A binder for this site on the DUF306 domain-containing protein from Gammaproteobacteria has to deal with mixed chemistry. An acidic loop lies beside a patch of leucine, isoleucine and methionine, with glycines and other charged residues scattered around it. Nonpolar surface gains from being covered, while polar groups need new partners if they are to give up their water. The structures described here are predictions, and every effect on binding is a computed judgment of the modelled interface, with nothing measured.

The target sequence is: MKYTLSSAALLALLIFLPSATAQDSGATPLVGSWGGPLVIGEDDLGLIFNITMADGEYSASMISDGLGIYGMPADRVSLRGLSLTVIIRRLDVEFTGTLRFDEAGEELLRIDASWFQGSEMVPVVLRPVE

The starting design, a 77-residue minibinder, is: MKLKFKLVGNFRLKDGRLKRSEKIVTKNASPGIQRIIELEVKVVVWNQPGFQDGIVDVYLVDEKGNEKLVDRYRVSI

Computed backbone of the complex, before any changes:
């Protein structure tokens, strides 16, 4: 038993949609650029971490204009629950922070952290940057 | 006021040989920077192409150009 299905020809309107800018198979809420003040003495030296993910492992690169650092790789980046640790051995730096999400748990708003170097401890809040 | 970093030691050339050389780096000596001189030495060393090992002398330099040695570090990459 066969019957002919009559379909109206659907004129597809060609819509030029802007392409998505980036497809990152390693994207997580932590992946991205995170920046804030690094205040030592009265000087804001600035701190940016550029965080990436590859093969299930986080990596980070540090920028601090006041220190003269423009892409120093971290030796270790680990996220355990909401606790982030970044280790930069060549500077004797440990950065430890807590990821703060919005109430719905969907958007990572900031990283509330401490910068440890030598005997110094500096509070740092990092927020998304471009 | 400025900080002057004098790196004296072995630098690796592009062909892989080591050459004993000197490099001078100067930075502003704001109060915050003066509290973290050891950190600044680590950054200065990281920024010097080829530096492998040696001594870093740190001077405070006043506005008249007078220099005072304030620290010394032995560094090895």
């Amino acid at each position: 038993m066969k019957y002919t299905l009559s379909s109206a020809a659907l004129l597809a309107l060609l819509i030029f949609l802007p392409s998505a800018t980036a497809q990152d198979s390693g994207a997580t809420p932590l992946v991205g650029s995170w920046g804030g003040p690094l205040v030592i003495g009265e000087d804001d030296l600035g701190l940016i971490f550029n965080i990436t993910m590859a093969d299930g492992e986080y990596s980070a690169s540090m920028i601090s204009d006041g220190l003269g650092i423009y892409g120093m790789p971290a030796d270790r980046v680990s996220l355990r629950g909401l606790s982030l640790t970044v280790i930069i051995r060549r500077l004797d730096v440990e950065f430890t922070g807590t990821l703060r999400f919005d109430e719905a748990g969907e958007e990572l708003l900031r990283i509330d952290a401490s910068w440890f170097q030598g005997s110094e401890m500096v509070p740092v809040v990092l927020r998304p940057v471009e | 006021m400025k900080l002057k970093f004098k790196l004296v030691g072995n630098f690796r050339l592009k062909d892989g040989r080591l050459k004993r050389s000197e490099k001078i780096v100067t930075k502003n000596a704001s109060p915050g920077i003066q509290r973290i001189i050891e950190l600044e030495v680590k950054v200065v060393v990281w920024n010097q192409p080829g530096f492998q090992d040696g001594i870093v002398d740190v001077y405070l330099v006043d506005e008249k150009g007078n220099e005072k040695l304030v620290d010394r570090y032995r560094v090895s990459i």

The binder meets the target mainly through its first helix. Along it, Ile33 lies against the target's Leu45, Ile36 against Ile40, Leu39 against Leu67, Leu91 and Gln117, Lys42 against Leu91, and Val43 against Ile69. The binder's Trp46 covers the target's Gly71, Met72 and Arg90. On the polar side, the binder's Ser30 and the backbone of its Gly32 hydrogen-bond to the target's Asp43, and its Arg35 forms a salt bridge with Glu120. The binder's Lys27 and Asn47 bond to the target backbone at Leu67 and Gly68, respectively.

Every mutation below is in the binder. Each variant is built on, and compared with, the working design, which is the best-ranked sequence up to that point.

The first variant combines Gly32Pro and Trp46Tyr, both in the first helix, and it ranks worse than the start. Proline has no backbone NH to donate, and position 32 loses its hydrogen bond to the target's Asp43. Tyrosine still reaches the target's Met72 and Arg90 but leaves Gly71 uncovered. The binder's Ile33 also comes off Leu45, while Arg35 and Val43 gain contacts with the target's Glu120 and Leu67. Either mutation could account for the decline, and neither is kept.

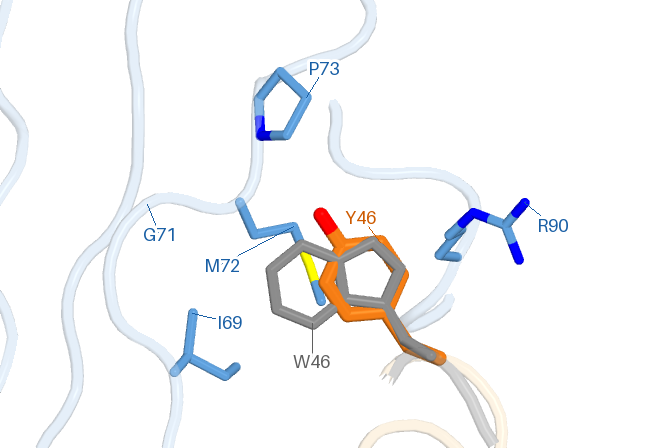
Trp46Tyr is shown with the old side chain in gray, the new one in orange, and target residues including Gly71, Met72 and Arg90 in blue. Dashes in these pictures mark polar contacts in a single prediction; a bond that most other predictions lack is treated as absent in the text.

Ile33Lys, near the start of the helix, is predicted to be very harmful. Isoleucine offers the target's Leu45 a branched hydrocarbon surface, whereas lysine brings a flexible chain ending in a charge that is costly to bury. The variant cannot be placed on the target with any confidence, so it has no contacts to interpret. A reasonable inference is that this spot needs a nonpolar partner in the starting pose.

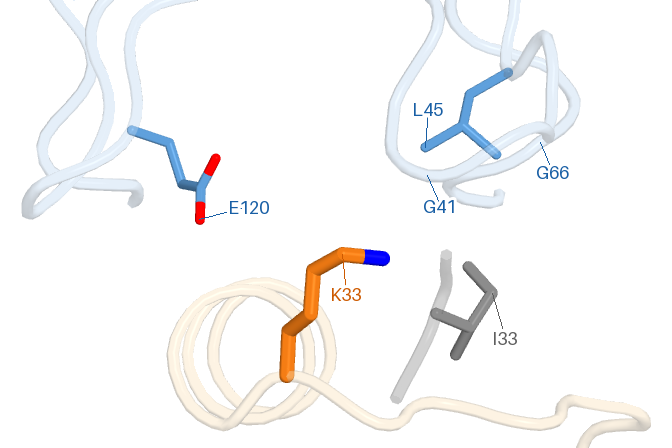
Ile33Lys is laid onto the earlier design's pose, near the target's Gly41, Leu45 and Gly66.

With Trp46Leu, the binder is predicted to bind more weakly. Of the target surface that the indole ring spans, leucine keeps only Arg90, giving up Gly71 and Met72. Both side chains are hydrophobic, so the likely difference is reach and shape: a broad, flat ring can lie across a glycine and its neighbors in a way that a short, branched chain cannot. Tryptophan stays.

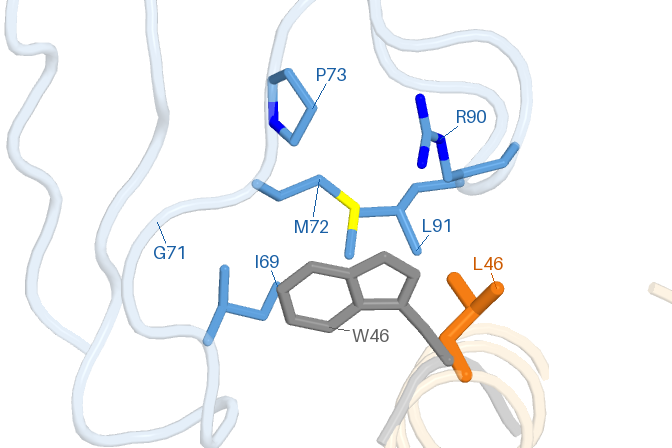
Trp46Leu is shown among the target's Ile69, Gly71, Met72 and Arg90.

Lys27Arg, in the binder's second strand, is superior by the score. Lysine hydrogen-bonds to the target backbone at Leu67, and arginine keeps that bond while also engaging Gly66. The charge is unchanged, which suggests that the gain comes from geometry, since a planar guanidinium group spreads its donors widely enough to serve neighboring carbonyls. This variant becomes the working design.

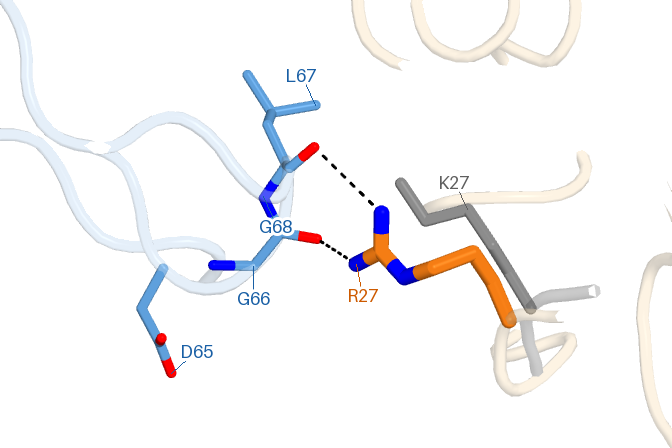
Lys27Arg is shown beside the target's Asp65, Gly66, Leu67 and Gly68.

Putting Ile36Phe and Trp46Phe into the helix together gives a variant that ranks far worse. In the working design, Ile36 rests against the target's Ile40, and Trp46 spans Gly71, Met72 and Arg90. With both phenylalanines in place, the prediction settles on no trustworthy arrangement of the complex. The ring at 36 may be too bulky, the ring at 46 may be too small, or both may be true. The pair is dropped.

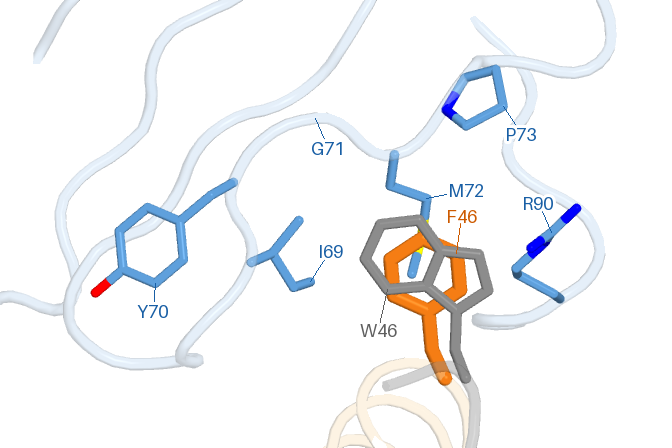
Trp46Phe is shown near the target's Gly71, Met72, Pro73 and Arg90.

Gln48Ile, in the loop after the helix, is predicted to be harmless but brings no gain. Neither glutamine nor isoleucine makes a lasting contact with the target, so the added hydrophobic surface has nothing there to cover. The working design keeps its glutamine.

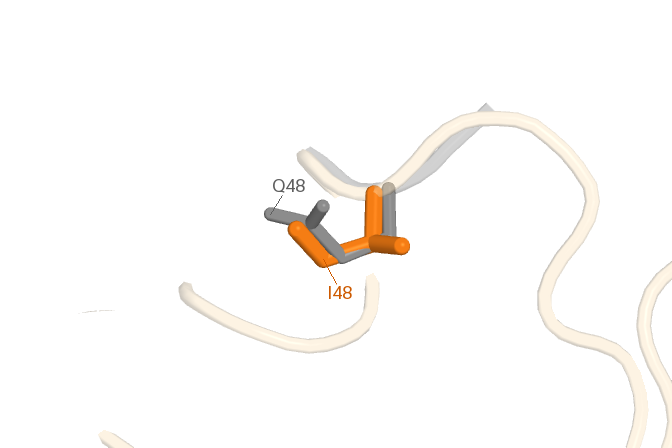
Gln48Ile is shown with no target residue close enough to be drawn.

The Ile33Tyr variant is inferior by the score. Tyrosine gives up isoleucine's contact with the target's Leu45 and only grazes Asp43. Other binder residues adjust, with Ile36 taking over Leu45 and Val43 reaching Leu67, but Arg27 and Asn47 lose their hydrogen bonds to the target backbone at Leu67 and Gly68. Taken with the lysine result, this suggests that a compact aliphatic side chain suits position 33 better than a longer one with a polar tip. Isoleucine is retained.

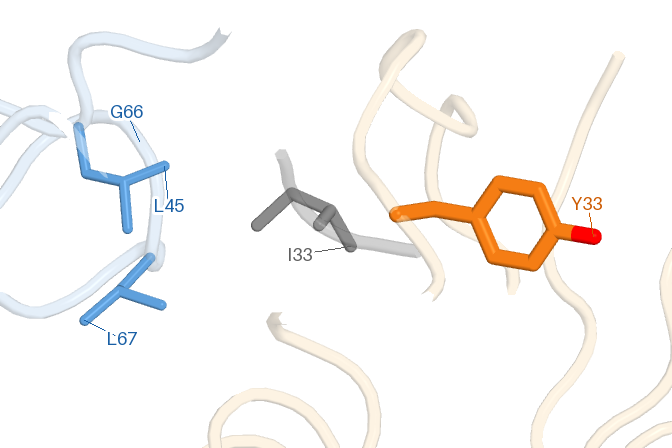
Ile33Tyr is shown near the target's Leu45, Gly66 and Leu67.

Ser30Ala, in the loop before the helix, is paired with Val43Ala in the helix itself, and together they are predicted to weaken binding. Without its hydroxyl, position 30 cannot hydrogen-bond to the target's Asp43 and merely brushes it. The binder's Gly32 also loses its bond to Asp43, and Ile33 leaves Leu45.

Farther along, the binder's Ala43 touches both Leu67 and Ile69, and its Leu39, Glu40 and Trp46 pick up the target's Trp115, Leu67 and Ile69, respectively. The helix may be settling closer at one end while loosening at the other. The new contacts evidently do not make up for what is lost, and the cost cannot be assigned to either alanine alone. Both are set aside.

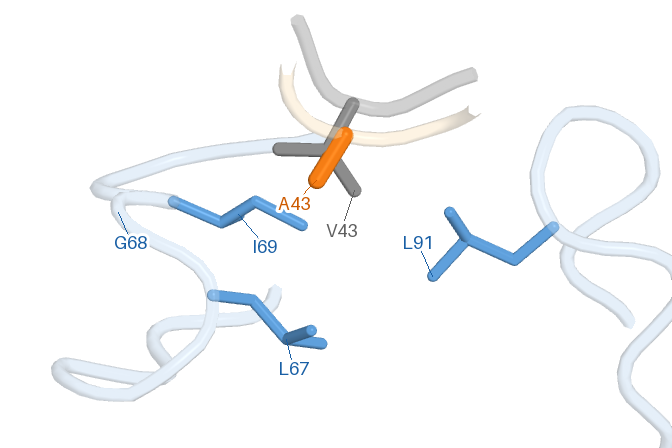
Val43Ala is shown beside the target's Leu67, Gly68, Ile69 and Leu91.

Phe5Tyr in the first strand, together with Gly50Asn in the loop after the helix, is predicted to bind much more tightly. Neither position is in steady contact with the target before or after, yet the binder shifts its pose. Its second strand now does more of the work: Lys23 hydrogen-bonds to the target backbone at Leu67, Asn28 bonds to the backbone of Glu42, and Arg27 lies against Asp43. In exchange, Arg27 releases Leu67, and the binder's Ser30 and Gly32 give up their bonds to Asp43.

The effect appears to be indirect. An added hydroxyl, or the replacement of a flexible glycine, could alter how the binder's strands and helix sit together, but the contacts do not show which mutation matters or how. Both are carried into the new working design.

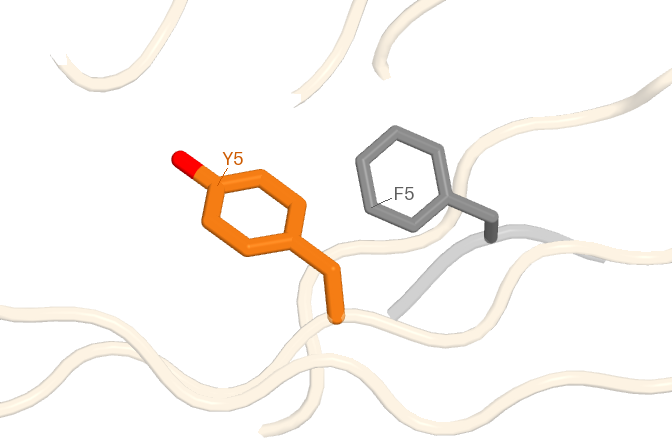
Phe5Tyr is shown with the old binder laid onto the new pose and no target residue close enough to be drawn.

Asn47Gln at the end of the helix, combined with Asp53Ser in the third strand, leaves the ranking about where it is. In the shifted pose, the binder's Asn47 no longer holds the target, and the longer glutamine only skims Gly68. Position 53 stays clear of the interface with either side chain. A salt bridge appears between the binder's Arg35 and the target's Glu120 without any evident benefit, and the pair is not adopted.

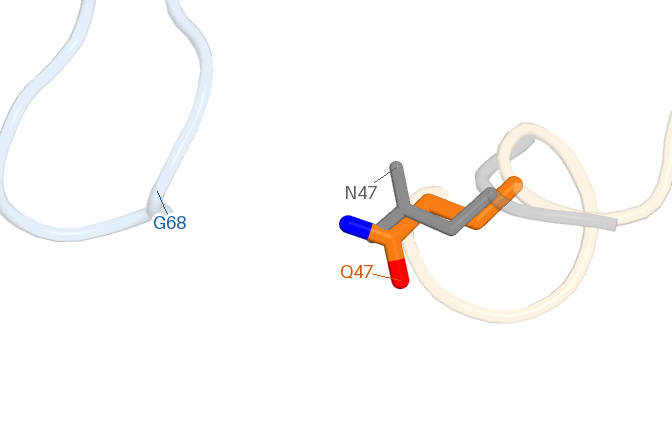
Asn47Gln is shown near the target's Gly68.

A variant carrying Arg27Asp in the second strand and Glu40Asp in the helix is far inferior by the score. Arginine lies against the target's Asp43 and donates a hydrogen bond to the backbone of Gly66. Aspartate cannot donate that bond, and it puts a negative charge close to Asp43. The neighboring binder residue, Asn28, loses its hold on Glu42 and Asp43, while the shorter side chain at 40 trades its contact with the target's Leu67 for a faint brush with Gly66 and Leu67.

New interactions from the binder's Ser30 to the Glu42 backbone and from Arg35 to Glu120 do not rescue the variant. Charge repulsion is a plausible cause, although Glu40Asp may share the responsibility. The working design keeps Arg27 and Glu40.

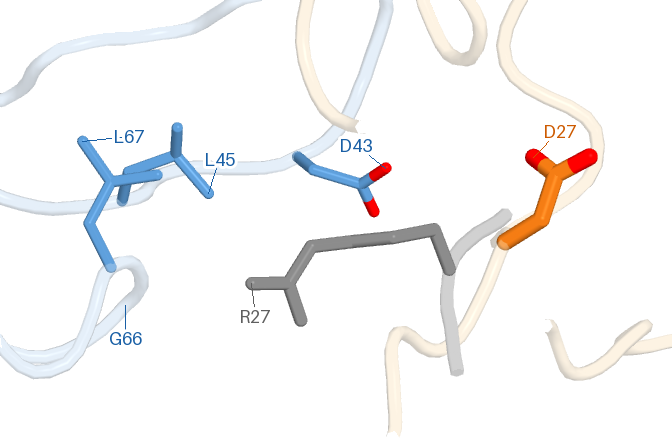
Arg27Asp is shown with the target's Asp43, Leu45, Gly66 and Leu67.

Gln48Ile, now made in the shifted working design, again ranks about level. This loop position remains out of contact with either side chain, and the only gain is elsewhere, between the binder's Ser30 and the target's Gly41. The mutation is left out.

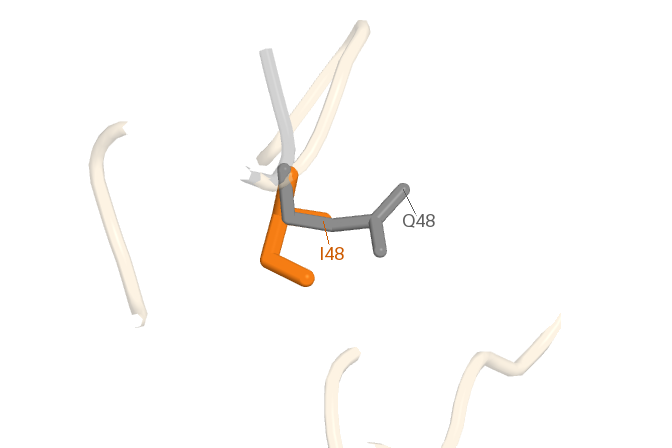
Gln48Ile appears in close-up, with no target residue near enough to be drawn.

On its own, Asn47Gln is predicted to be neutral. The extra methylene brings the amide just within reach of the target's Gly68, where asparagine makes no persistent contact. So light a touch seems to add nothing, and asparagine stays.

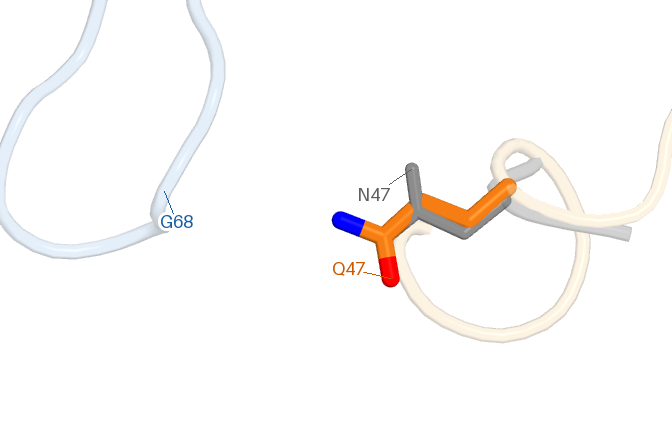
Asn47Gln is shown with Gly68 of the target.

Asp53Ser alone makes no appreciable difference by the score. It removes a negative charge from a strand position that does not meet the target. The salt bridge from the binder's Arg35 to the target's Glu120 appears here too, which suggests that gaining it is not enough to improve this pose. The working design is unchanged.

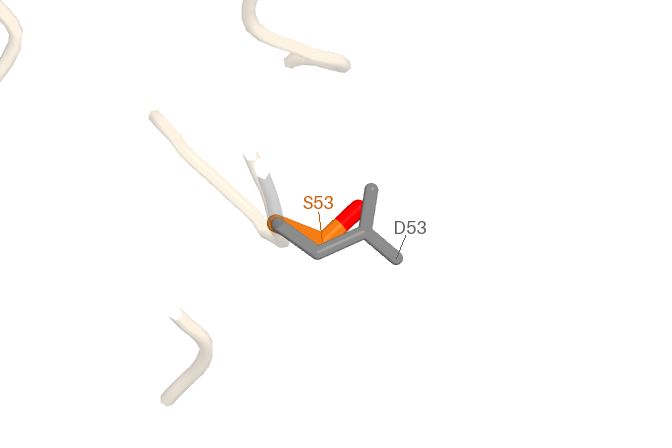
Asp53Ser is shown with no target residue within drawing distance.

Trp46Gly is predicted to bind far more weakly. Removing the side chain uncovers the target's Gly71 and Met72 and leaves only a marginal contact with Arg90. The binder's Leu39 also parts from Leu91, and the Arg35 salt bridge to Glu120 forms without making up the loss. Glycine may destabilize the helix as well, but the earlier decline with leucine, a good helix former, points to the ring's coverage as important in its own right. Tryptophan is kept.

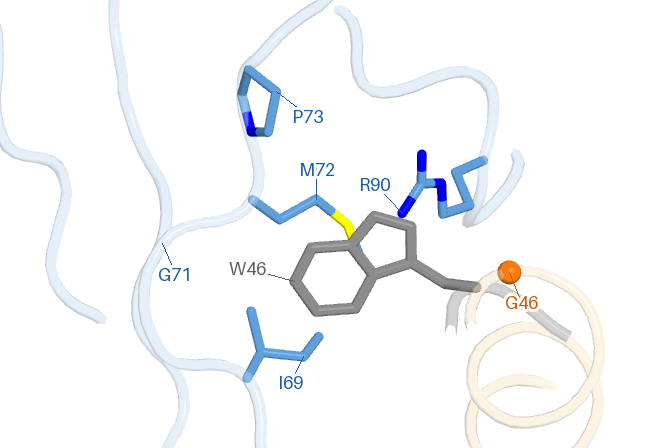
Trp46Gly is shown against the target's Ile69, Gly71, Met72, Pro73 and Arg90.

Lys23Tyr, in the second strand, ranks worse. Lysine hydrogen-bonds to the target backbone at Leu67, whereas tyrosine finds no stable contact at all. Tyrosine can donate a hydrogen bond too, but its rigid ring probably cannot deliver the hydroxyl to the spot that lysine's flexible chain reaches. The lysine remains.

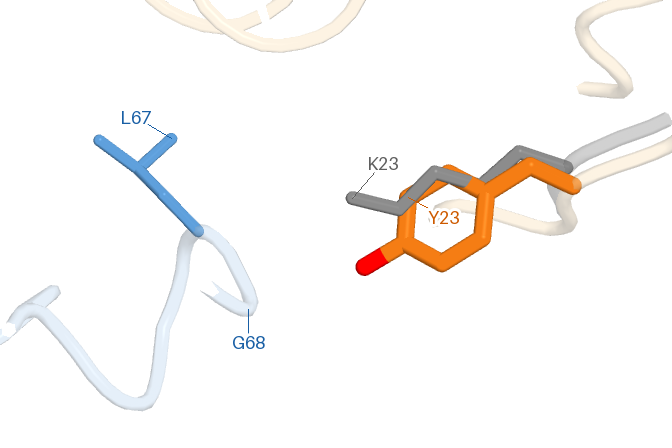
Lys23Tyr is shown near the target's Leu67 and Gly68.

Val43Phe, on the binding face of the helix, is predicted to be strongly harmful. Valine sits against the target's Ile69, and phenylalanine keeps that contact while extending to Gly68 and Met72. The wider contact does not itself explain the drop. One possibility is that the ring crowds a space suited to valine, next to where the binder's Trp46 meets Met72. The mutation is rejected.

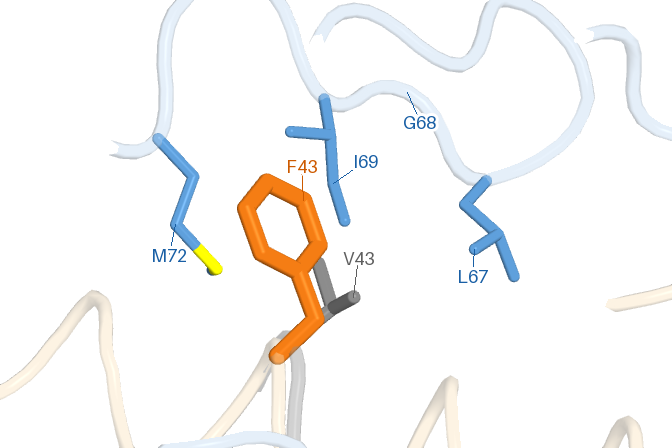
Val43Phe is shown among the target's Leu67, Gly68, Ile69 and Met72.

The best design overall carries Phe5Tyr, Lys27Arg and Gly50Asn. It ranks far better than the start, and its interface is predicted with confidence.

Its sequence is: MKLKYKLVGNFRLKDGRLKRSEKIVTRNASPGIQRIIELEVKVVVWNQPNFQDGIVDVYLVDEKGNEKLVDRYRVSI

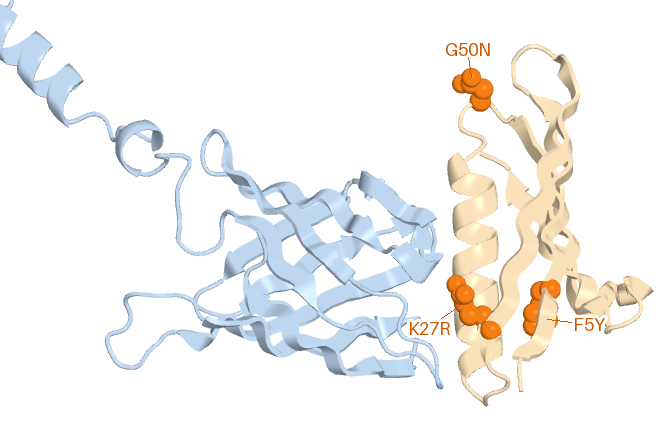
The whole final complex is shown with the target in pale blue, the binder in pale orange, and the side chains that differ from the start as orange spheres.

For this target, the predictions favor a helix that fits the nonpolar patch closely. Binder position 46 is best served by tryptophan, broad enough to span the target's Gly71, Met72 and Arg90, and position 43 by a modest aliphatic side chain such as valine against Ile69. The binder's Leu39 lies among the target's Leu67, Leu91, Trp115 and Gln117, and Ile36 meets Ile40 and Asp43. Around them, the binder's Arg35 contacts Gln117 and Glu120, Glu40 contacts Leu67, and Lys42 contacts Leu91 and Asp92. None of these five was changed alone, so their roles rest mainly on the modelled structure.

Beside the helix, the predictions favor hydrogen-bond donors on the second strand. Long, basic side chains suit positions 23 and 27, with lysine reaching the target backbone at Leu67 and arginine reaching Gly66 while lying against Asp43. The binder's Asn28 bonds to the acidic loop at Glu42 and Asp43, with Ser30 resting alongside. Tyr5 and Asn50 are favored as a pair even though neither touches the target.

The predictions argue against shrinking Trp46, putting a bulky ring at 43, or replacing Lys23 with tyrosine, and probably against placing an acid near the target's Asp43. They also disfavor lysine and tyrosine at position 33, though that evidence comes from before the pose shifted. The substitutions tried at binder positions 47, 48 and 53 are predicted to be tolerated but to add nothing.